A phenylalanine projecting from a helix marks this site on the target, a CRISPR-associated protein from unclassified Alistipes.

Target sequence: MLINFSNHPLEQWGPRQRQEAVTRWGAIEDMAFPAIDPTWSREELLPLVETCFEQCRDRAEQYGCEVAFHIMGESVFCFHLIGRLMKAGYTVVASTTVRDVAYRTDGLKLSQFEFIRFREY

Starting 68-residue minibinder: SAYYESFDEFYERIKELLRERMEEEGIPPLEPEEFKILIQLMYQEYQNYGYEMTDEQVIQFGVNILRN

In silico complex, binder last:
Amino acid sequence: MLINFSNHPLEQWGPRQRQEAVTRWGAIEDMAFPAIDPTWSREELLPLVETCFEQCRDRAEQYGCEVAFHIMGESVFCFHLIGRLMKAGYTVVASTTVRDVAYRTDGLKLSQFEFIRFREY
Amino acid sequence: SAYYESFDEFYERIKELLRERMEEEGIPPLEPEEFKILIQLMYQEYQNYGYEMTDEQVIQFGVNILRN
């Protein structure tokens, strides 16, 4: 089971990313990524990190199979949450991408991101 | 398509620059696992900007995570 706790819900994933996750972990479920107020200090953010850690742990304990977390989003929040989860013994991964650049016939630059793989933290 | 810098190449290039900058700014050393997490988040940002950030921009992003 892969729990997607990121700012990219499953409906935004391309078929290669979905297939890779199903191949590796069997199934995928979304967990809503919290809204991070850009005016919050570290002090204001850390209680949310702890709440989200508890929600992740409780969700993982409900499953009768191996669980990994896919975490990407606001950098300060993710740094603390990933650290907390890994110290608790969970596998945490990110998606890696490559930027493809093409030029349209009118000369404008077109930039897209292509999924490559999952990488453990 | 162009071949982009791998995480391992990025890590080897950035790790000492980051350590030096942290020392200069009085930031305590991170545990090894935390240090790798930080560099992975820096690499994600680097990728988001099409591998076009300077070393100074990438290092400042990493320091901002620790000091924020």
């Amino acid at each position: 089971m892969l729990i997607n706790f990121s700012n990219h819900p499953l409906e935004q994933w391309g078929p290669r990313q979905r297939q890779e996750a199903v191949t590796r972990w069997g199934a995928i479920e979304d967990m809503a990524f919290p809204a991070i107020d850009p005016t919050w200090s570290r002090e204001e953010l850390l209680p949310l990190v702890e709440t989200c850690f508890e929600q992740c742990r409780d969700r993982a304990e409900q499953y009768g199979c191996e669980v990994a977390f896919h975490i990407m989003g606001e950098s300060v929040f993710c740094f603390h949450l990933i650290g907390r989860l890994m110290k608790a013994g969970y596998t945490v991964v990110a998606s890696t991408t490559v930027r493809d650049v093409a030029y349209r016939t009118d000369g404008l630059k077109l930039s897209q991101f292509e999924f490559i793989r999952f990488r453990e933290y | 398509s162009a071949y982009y810098e791998s995480f391992d190449e990025f890590y080897e290039r950035i790790k000492e620059l980051l350590r030096e900058r942290m020392e200069e700014e009085g930031i305590p050393p991170l545990e090894p696992e935390e240090f790798k997490i930080l560099i992975q988040l820096m690499y994600q940002e680097y990728q988001n900007y099409g591998y076009e950030m300077t070393d100074e921009q990438v290092i400042q992003f990493g320091v901002n995570i620790l000091r924020n």

That residue, target Phe79, initially meets binder Leu30 and the binder's second and third helices. All structures and outcomes here are computed, and none has been checked by experiment. Each round makes three changes to the incumbent, the best binder so far, so no outcome can be assigned to one change alone.

## Round 1

What follows from changing glutamine 40 to tyrosine, glutamine 44 to tryptophan and leucine 66 to glutamate?

Result: The predicted effect is strongly negative. Both glutamines originally meet target Tyr121, and Leu66 meets target Phe79 and Arg42. The variant cannot be placed reliably.

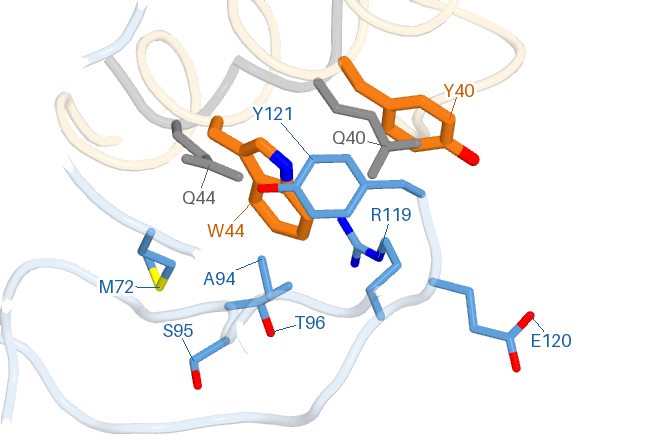
Tyr40 and Trp44 near target Arg119 and Tyr121, with old side chains gray, new ones orange and target residues blue. In every panel, a dashed line is a polar contact in that particular model; a bond that most other predictions lack is treated as absent in the text.

## Round 2

What about phenylalanine 7 to glutamine, phenylalanine 61 to leucine and isoleucine 65 to leucine?

Result: This is computed to be very unfavorable. The incumbent's third helix covers target Ser75, Val76 and Phe79 using Phe61 and Ile65. Leucines may fit differently, but their placement is uncertain.

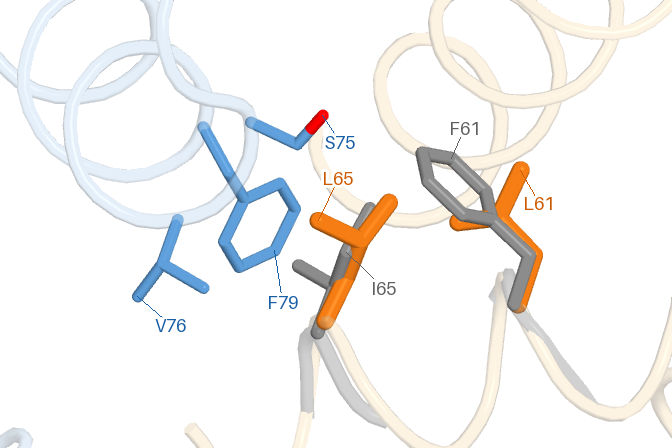
Leu61 and Leu65, overlaid on the earlier pose, near target Ser75, Val76 and Phe79.

## Round 3

How do glutamate 33 to isoleucine, glutamine 40 to histidine and glutamate 52 to arginine fare?

Result: The predicted effect is positive, and this becomes the incumbent. Ile33 adds nonpolar contact with target Met86. His40 keeps target Tyr121, adds Arg119 and hydrogen-bonds to the Glu120 backbone, while binder Glu31 pairs with target Lys87. These gains apparently outweigh losing Glu52's salt bridges to target Arg99 and Lys109.

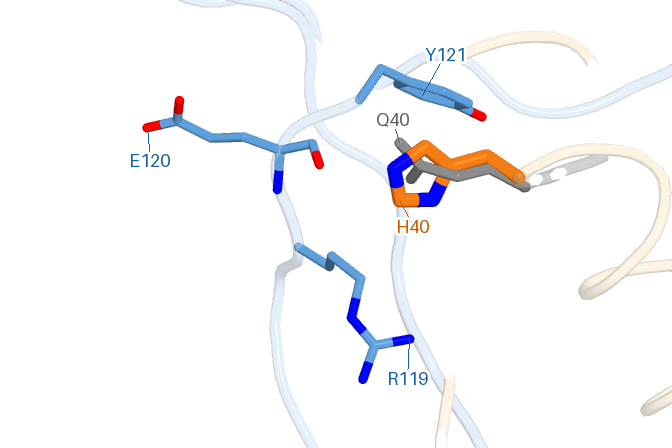
His40 beside target Arg119, Glu120 and Tyr121.

## Round 4

What comes of glutamate 34 to aspartate, isoleucine 37 to valine and glutamine 47 to glutamate?

Result: These second-helix changes are computed to be favorable and carry forward. Glu47 trades a backbone hydrogen bond at target Thr97 for a salt bridge with Arg119, which binder Tyr43 now also contacts. Asp34 still pairs with target Lys87, and Val37 retains target Phe79 and Ile82 but loses Met86. Better charge matching may contribute.

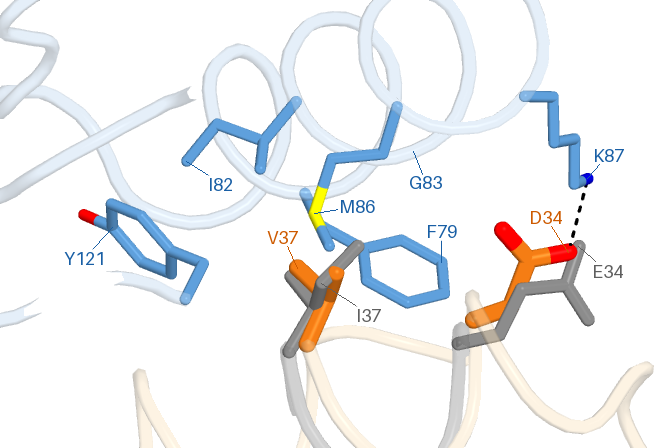
Asp34 and Val37 near target Phe79, Ile82 and Lys87.

## Round 5

What happens with glutamate 31 to aspartate, leucine 41 to tyrosine and arginine 67 to aspartate?

Result: A large negative effect is predicted. Asp31 loses the salt bridge to target Lys87. Tyr41 touches more of the target than leucine does, yet binder Leu30 leaves target Phe79, possibly through crowding.

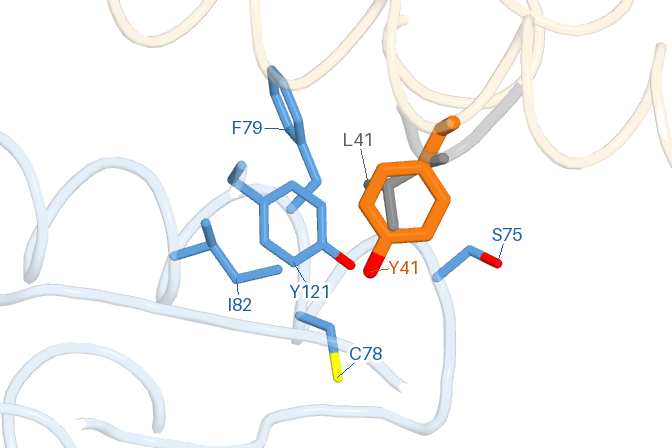
Tyr41 among target Ser75, Phe79, Ile82 and Tyr121.

## Round 6

How about aspartate 34 to histidine, leucine 38 to isoleucine and histidine 40 to aspartate?

Result: The combination is computed to be highly unfavorable. Ile38 stays against target Phe79, but His34 lacks the negative charge to pair with target Lys87, and the smaller Asp40 loses target Arg119.

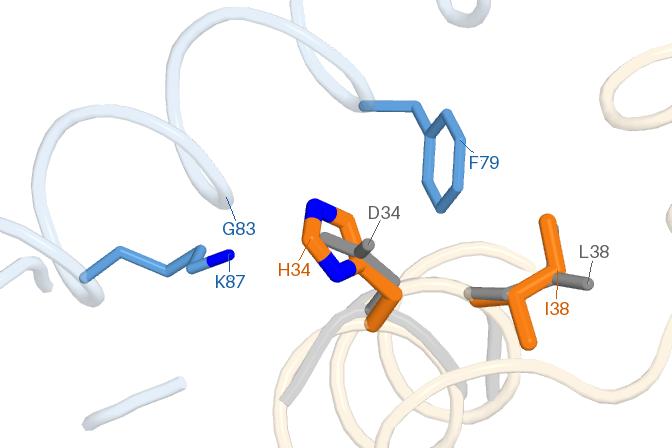
His34 and Ile38 near target Phe79 and Lys87.

## Round 7

What do aspartate 34 to glutamine, lysine 36 to tryptophan and valine 37 to asparagine do?

Result: Their predicted effect is sharply negative, with no dependable pose. Polar asparagine plausibly suits target Phe79 and Ile82 poorly, and glutamine removes the charge facing target Lys87.

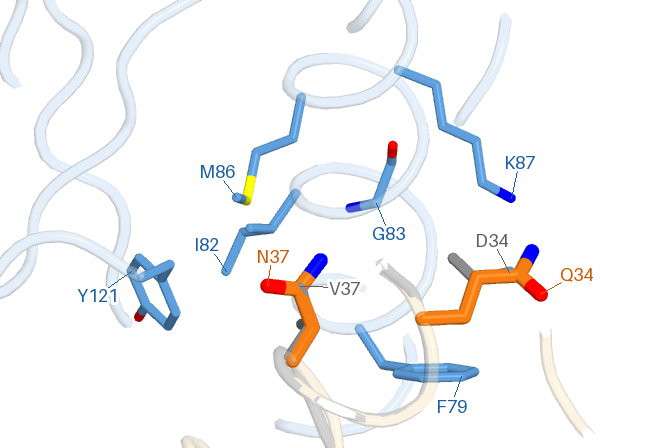
Gln34 and Asn37, overlaid on the earlier pose, near target Phe79 and Lys87.

## Round 8

Where do phenylalanine 10 to leucine, glutamate 31 to aspartate and tyrosine 43 to isoleucine lead?

Result: The predicted effect is roughly neutral, so the incumbent stays. Position 10 remains off the interface, Asp31 loses the salt bridge to target Lys87, and Ile43 only grazes target Arg119. New contacts from binder Phe7, Lys36 and Phe61 may compensate.

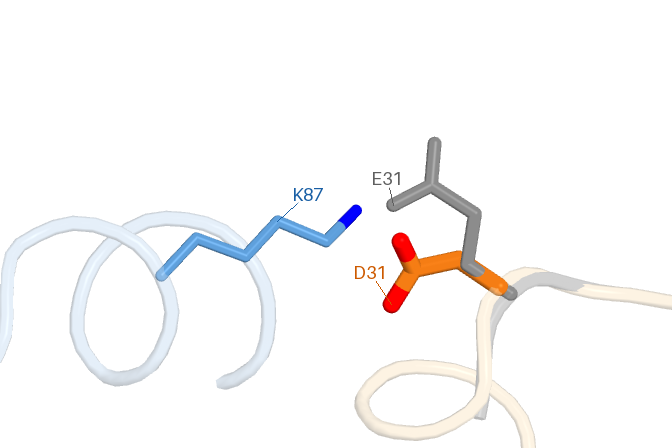
Asp31 beside target Lys87.

## Round 9

What follows from leucine 38 to tryptophan, isoleucine 65 to tyrosine and asparagine 68 to isoleucine?

Result: This set is computed to be very unfavorable. Both rings keep target Phe79 and reach further target residues, but binder Leu66 loses target Arg42 and Phe79. The bulk may displace the third helix.

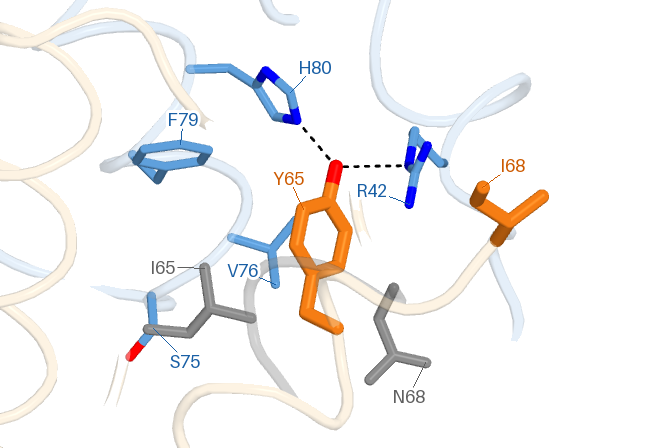
Tyr65 and Ile68 with target Arg42, Phe79 and His80.

## Round 10

How do aspartate 34 to tyrosine, isoleucine 65 to glutamate and asparagine 68 to threonine fare?

Result: The predicted effect is negative. Tyr34 spreads along the target helix but forfeits the salt bridge. Glu65 swaps nonpolar packing for hydrogen bonds to target Ser75 and Val76, perhaps a poor trade.

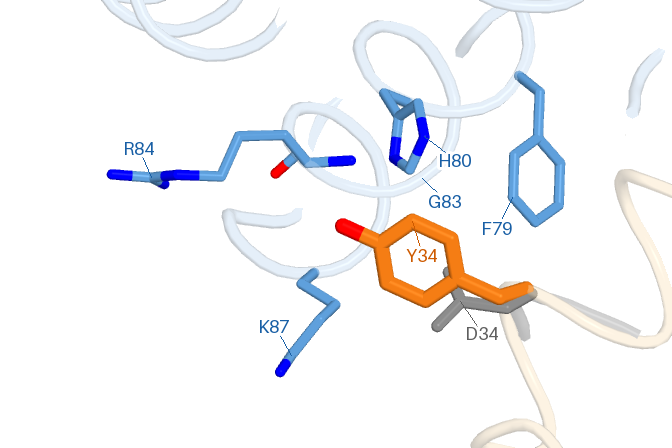
Tyr34 near target Phe79, Arg84 and Lys87.

## Round 11

What about valine 37 to arginine, isoleucine 65 to glutamate and arginine 67 to tyrosine?

Result: A strongly negative effect is computed, and the pose is uncertain. Charges replace two nonpolar neighbors of target Phe79, where shedding their water would probably be costly.

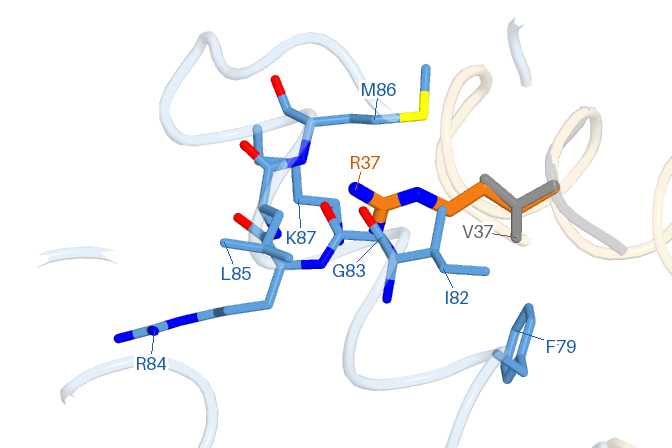
Arg37, overlaid on the earlier pose, near target Phe79 and Ile82.

## Round 12

What comes of glutamate 31 to phenylalanine, leucine 41 to glutamate and glutamate 47 to arginine?

Result: The trio is computed to be highly unfavorable. It removes acidic partners of target Lys87 and Arg119 and a leucine lying against target Phe79. No trustworthy arrangement emerges.

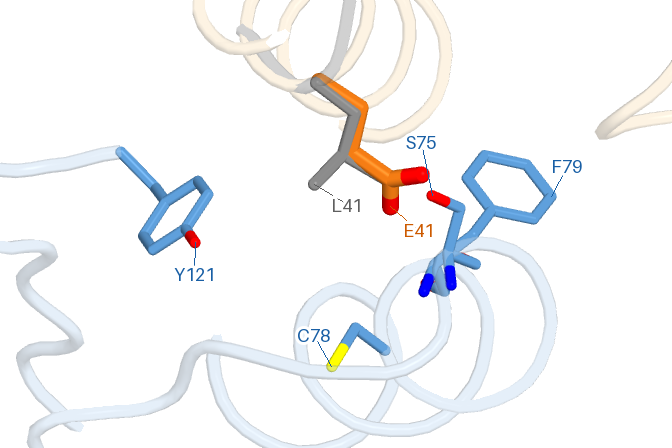
Glu41, overlaid on the earlier pose, near target Phe79 and Tyr121.

## Round 13

What happens with aspartate 34 to threonine, tyrosine 43 to phenylalanine and glutamine 44 to asparagine?

Result: The prediction is unfavorable. Phe43 preserves the packing against target Arg119, but Thr34 offers target Lys87 only a hydrogen bond, and the shorter Asn44 switches from target Tyr121 to Arg119.

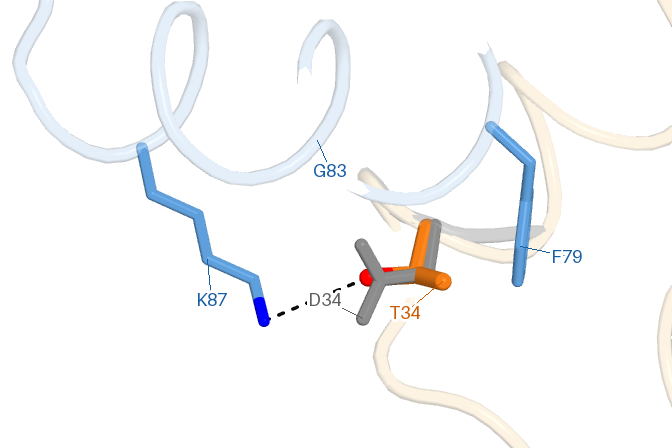
Thr34 near target Phe79 and Lys87.

## Round 14

How about histidine 40 to serine, leucine 41 to arginine and asparagine 68 to lysine?

Result: The predicted effect is large and negative, leaving the placement unresolved. Serine probably cannot span target Arg119 and Tyr121 as histidine does, and Arg41 would bring charge beside target Phe79.

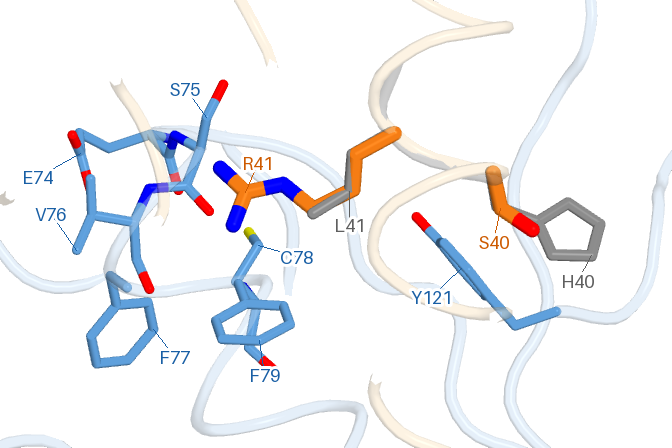
Ser40 and Arg41, overlaid on the earlier pose, near target Phe79 and Tyr121.

## Round 15

What do isoleucine 33 to leucine, leucine 38 to lysine and leucine 41 to phenylalanine do?

Result: They are computed to be very unfavorable, yielding no reliable pose. Both original leucines rest on target Phe79, where charge or extra bulk may fit badly.

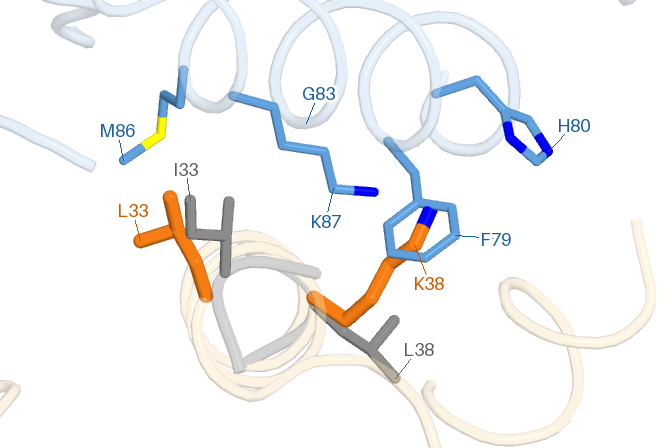
Leu33 and Lys38, overlaid on the earlier pose, near target Phe79 and Met86.

## Round 16

Where do aspartate 34 to tyrosine, histidine 40 to leucine and tyrosine 43 to glutamate lead?

Result: A negative effect is predicted. Glu43 gains a salt bridge to target Arg119, but binder Glu47 loses its own and Leu40 misses that arginine. Tyr34 gives up the charge pair with target Lys87.

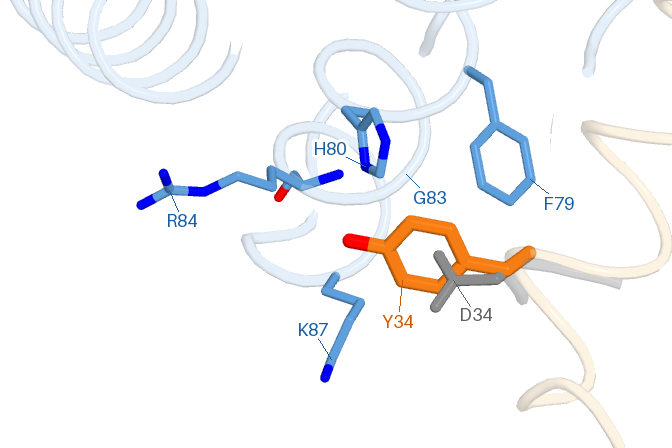
Tyr34 beside target Phe79, Gly83 and Lys87.

## Round 17

What follows from isoleucine 33 to glutamine, leucine 38 to valine and phenylalanine 61 to glutamine?

Result: The computed effect is strongly negative. Gln33 and Val38 retain target Met86 and Phe79 respectively, but binder Leu30, Glu31 and Leu66 each lose an interaction, suggesting a wider shift.

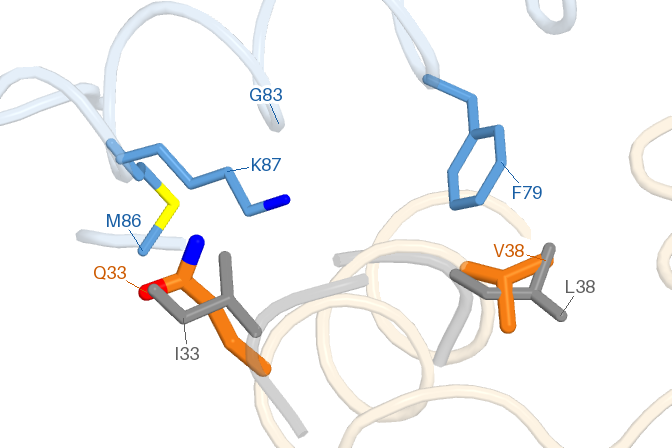
Gln33 and Val38 near target Phe79 and Met86.

## Round 18

How do valine 37 to leucine, isoleucine 65 to threonine and arginine 67 to phenylalanine fare?

Result: This is computed to be unfavorable. Leu37 adds target Tyr121, but the smaller, polar Thr65 loses target Val76 while hydrogen-bonding to Ser75. Binder Leu66's backbone also releases target Arg42.

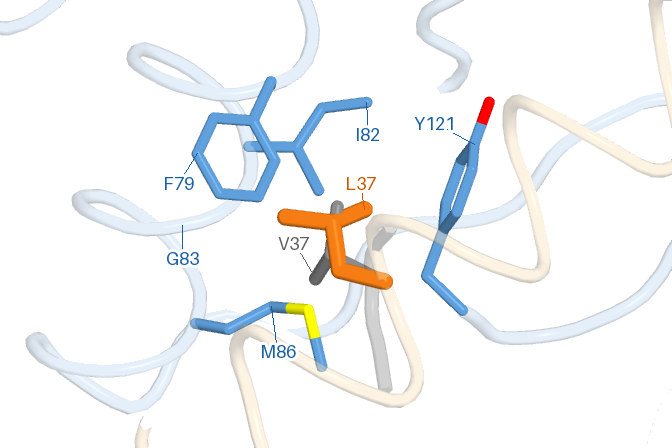
Leu37 near target Phe79, Ile82 and Tyr121.

## Round 19

What about leucine 30 to valine, leucine 41 to glutamine and isoleucine 65 to alanine?

Result: The predicted effect is sharply negative, without a credible pose. Three neighbors of target Phe79 become smaller or polar, probably leaving its ring poorly covered.

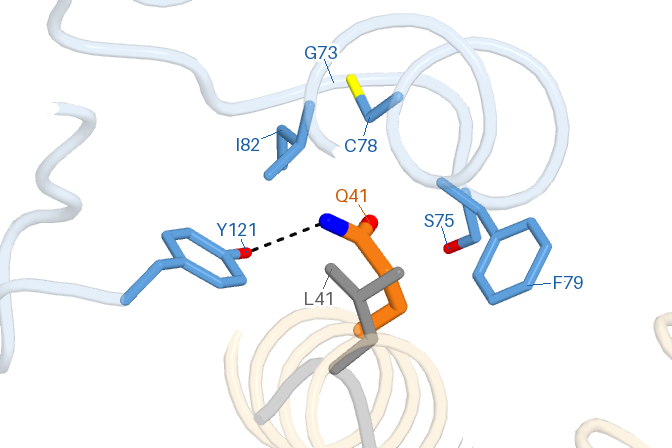
Gln41, overlaid on the earlier pose, near target Phe79 and Ile82.

## What the target wants

The best design combines the changes of rounds 3 and 4 and is predicted to be far more favorable than the start.

Final sequence: SAYYESFDEFYERIKELLRERMEEEGIPPLEPIDFKVLIHLMYQEYENYGYRMTDEQVIQFGVNILRN

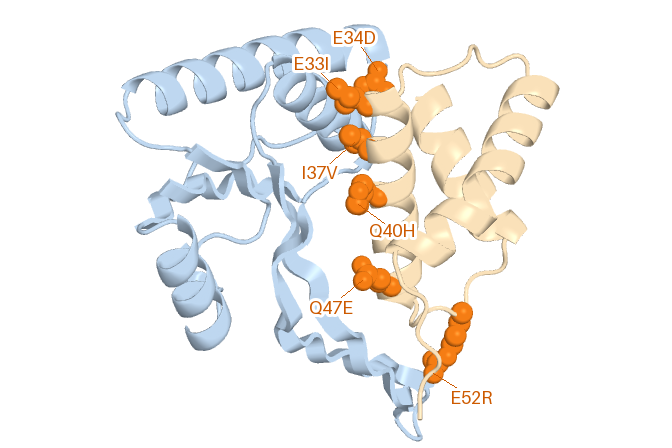
The final complex, with the target pale blue, the binder pale orange and changed side chains as orange spheres.

The predictions favor aliphatic side chains around target Phe79, supplied by binder Leu30, Val37, Leu38, Leu41, Ile65 and Leu66, with Ile33 covering target Met86. At the edges, they favor acids at binder positions 34 and 47, facing target Lys87 and Arg119, together with binder His40 and Gln44 against target Tyr121. Binder positions 10, 31 and 43 appear more tolerant.

Although no change is tested alone, the predictions disfavor combinations that put charged, polar or aromatic side chains at binder positions 37, 38, 41 or 65, or that remove the acid at 34, even when new contacts appear.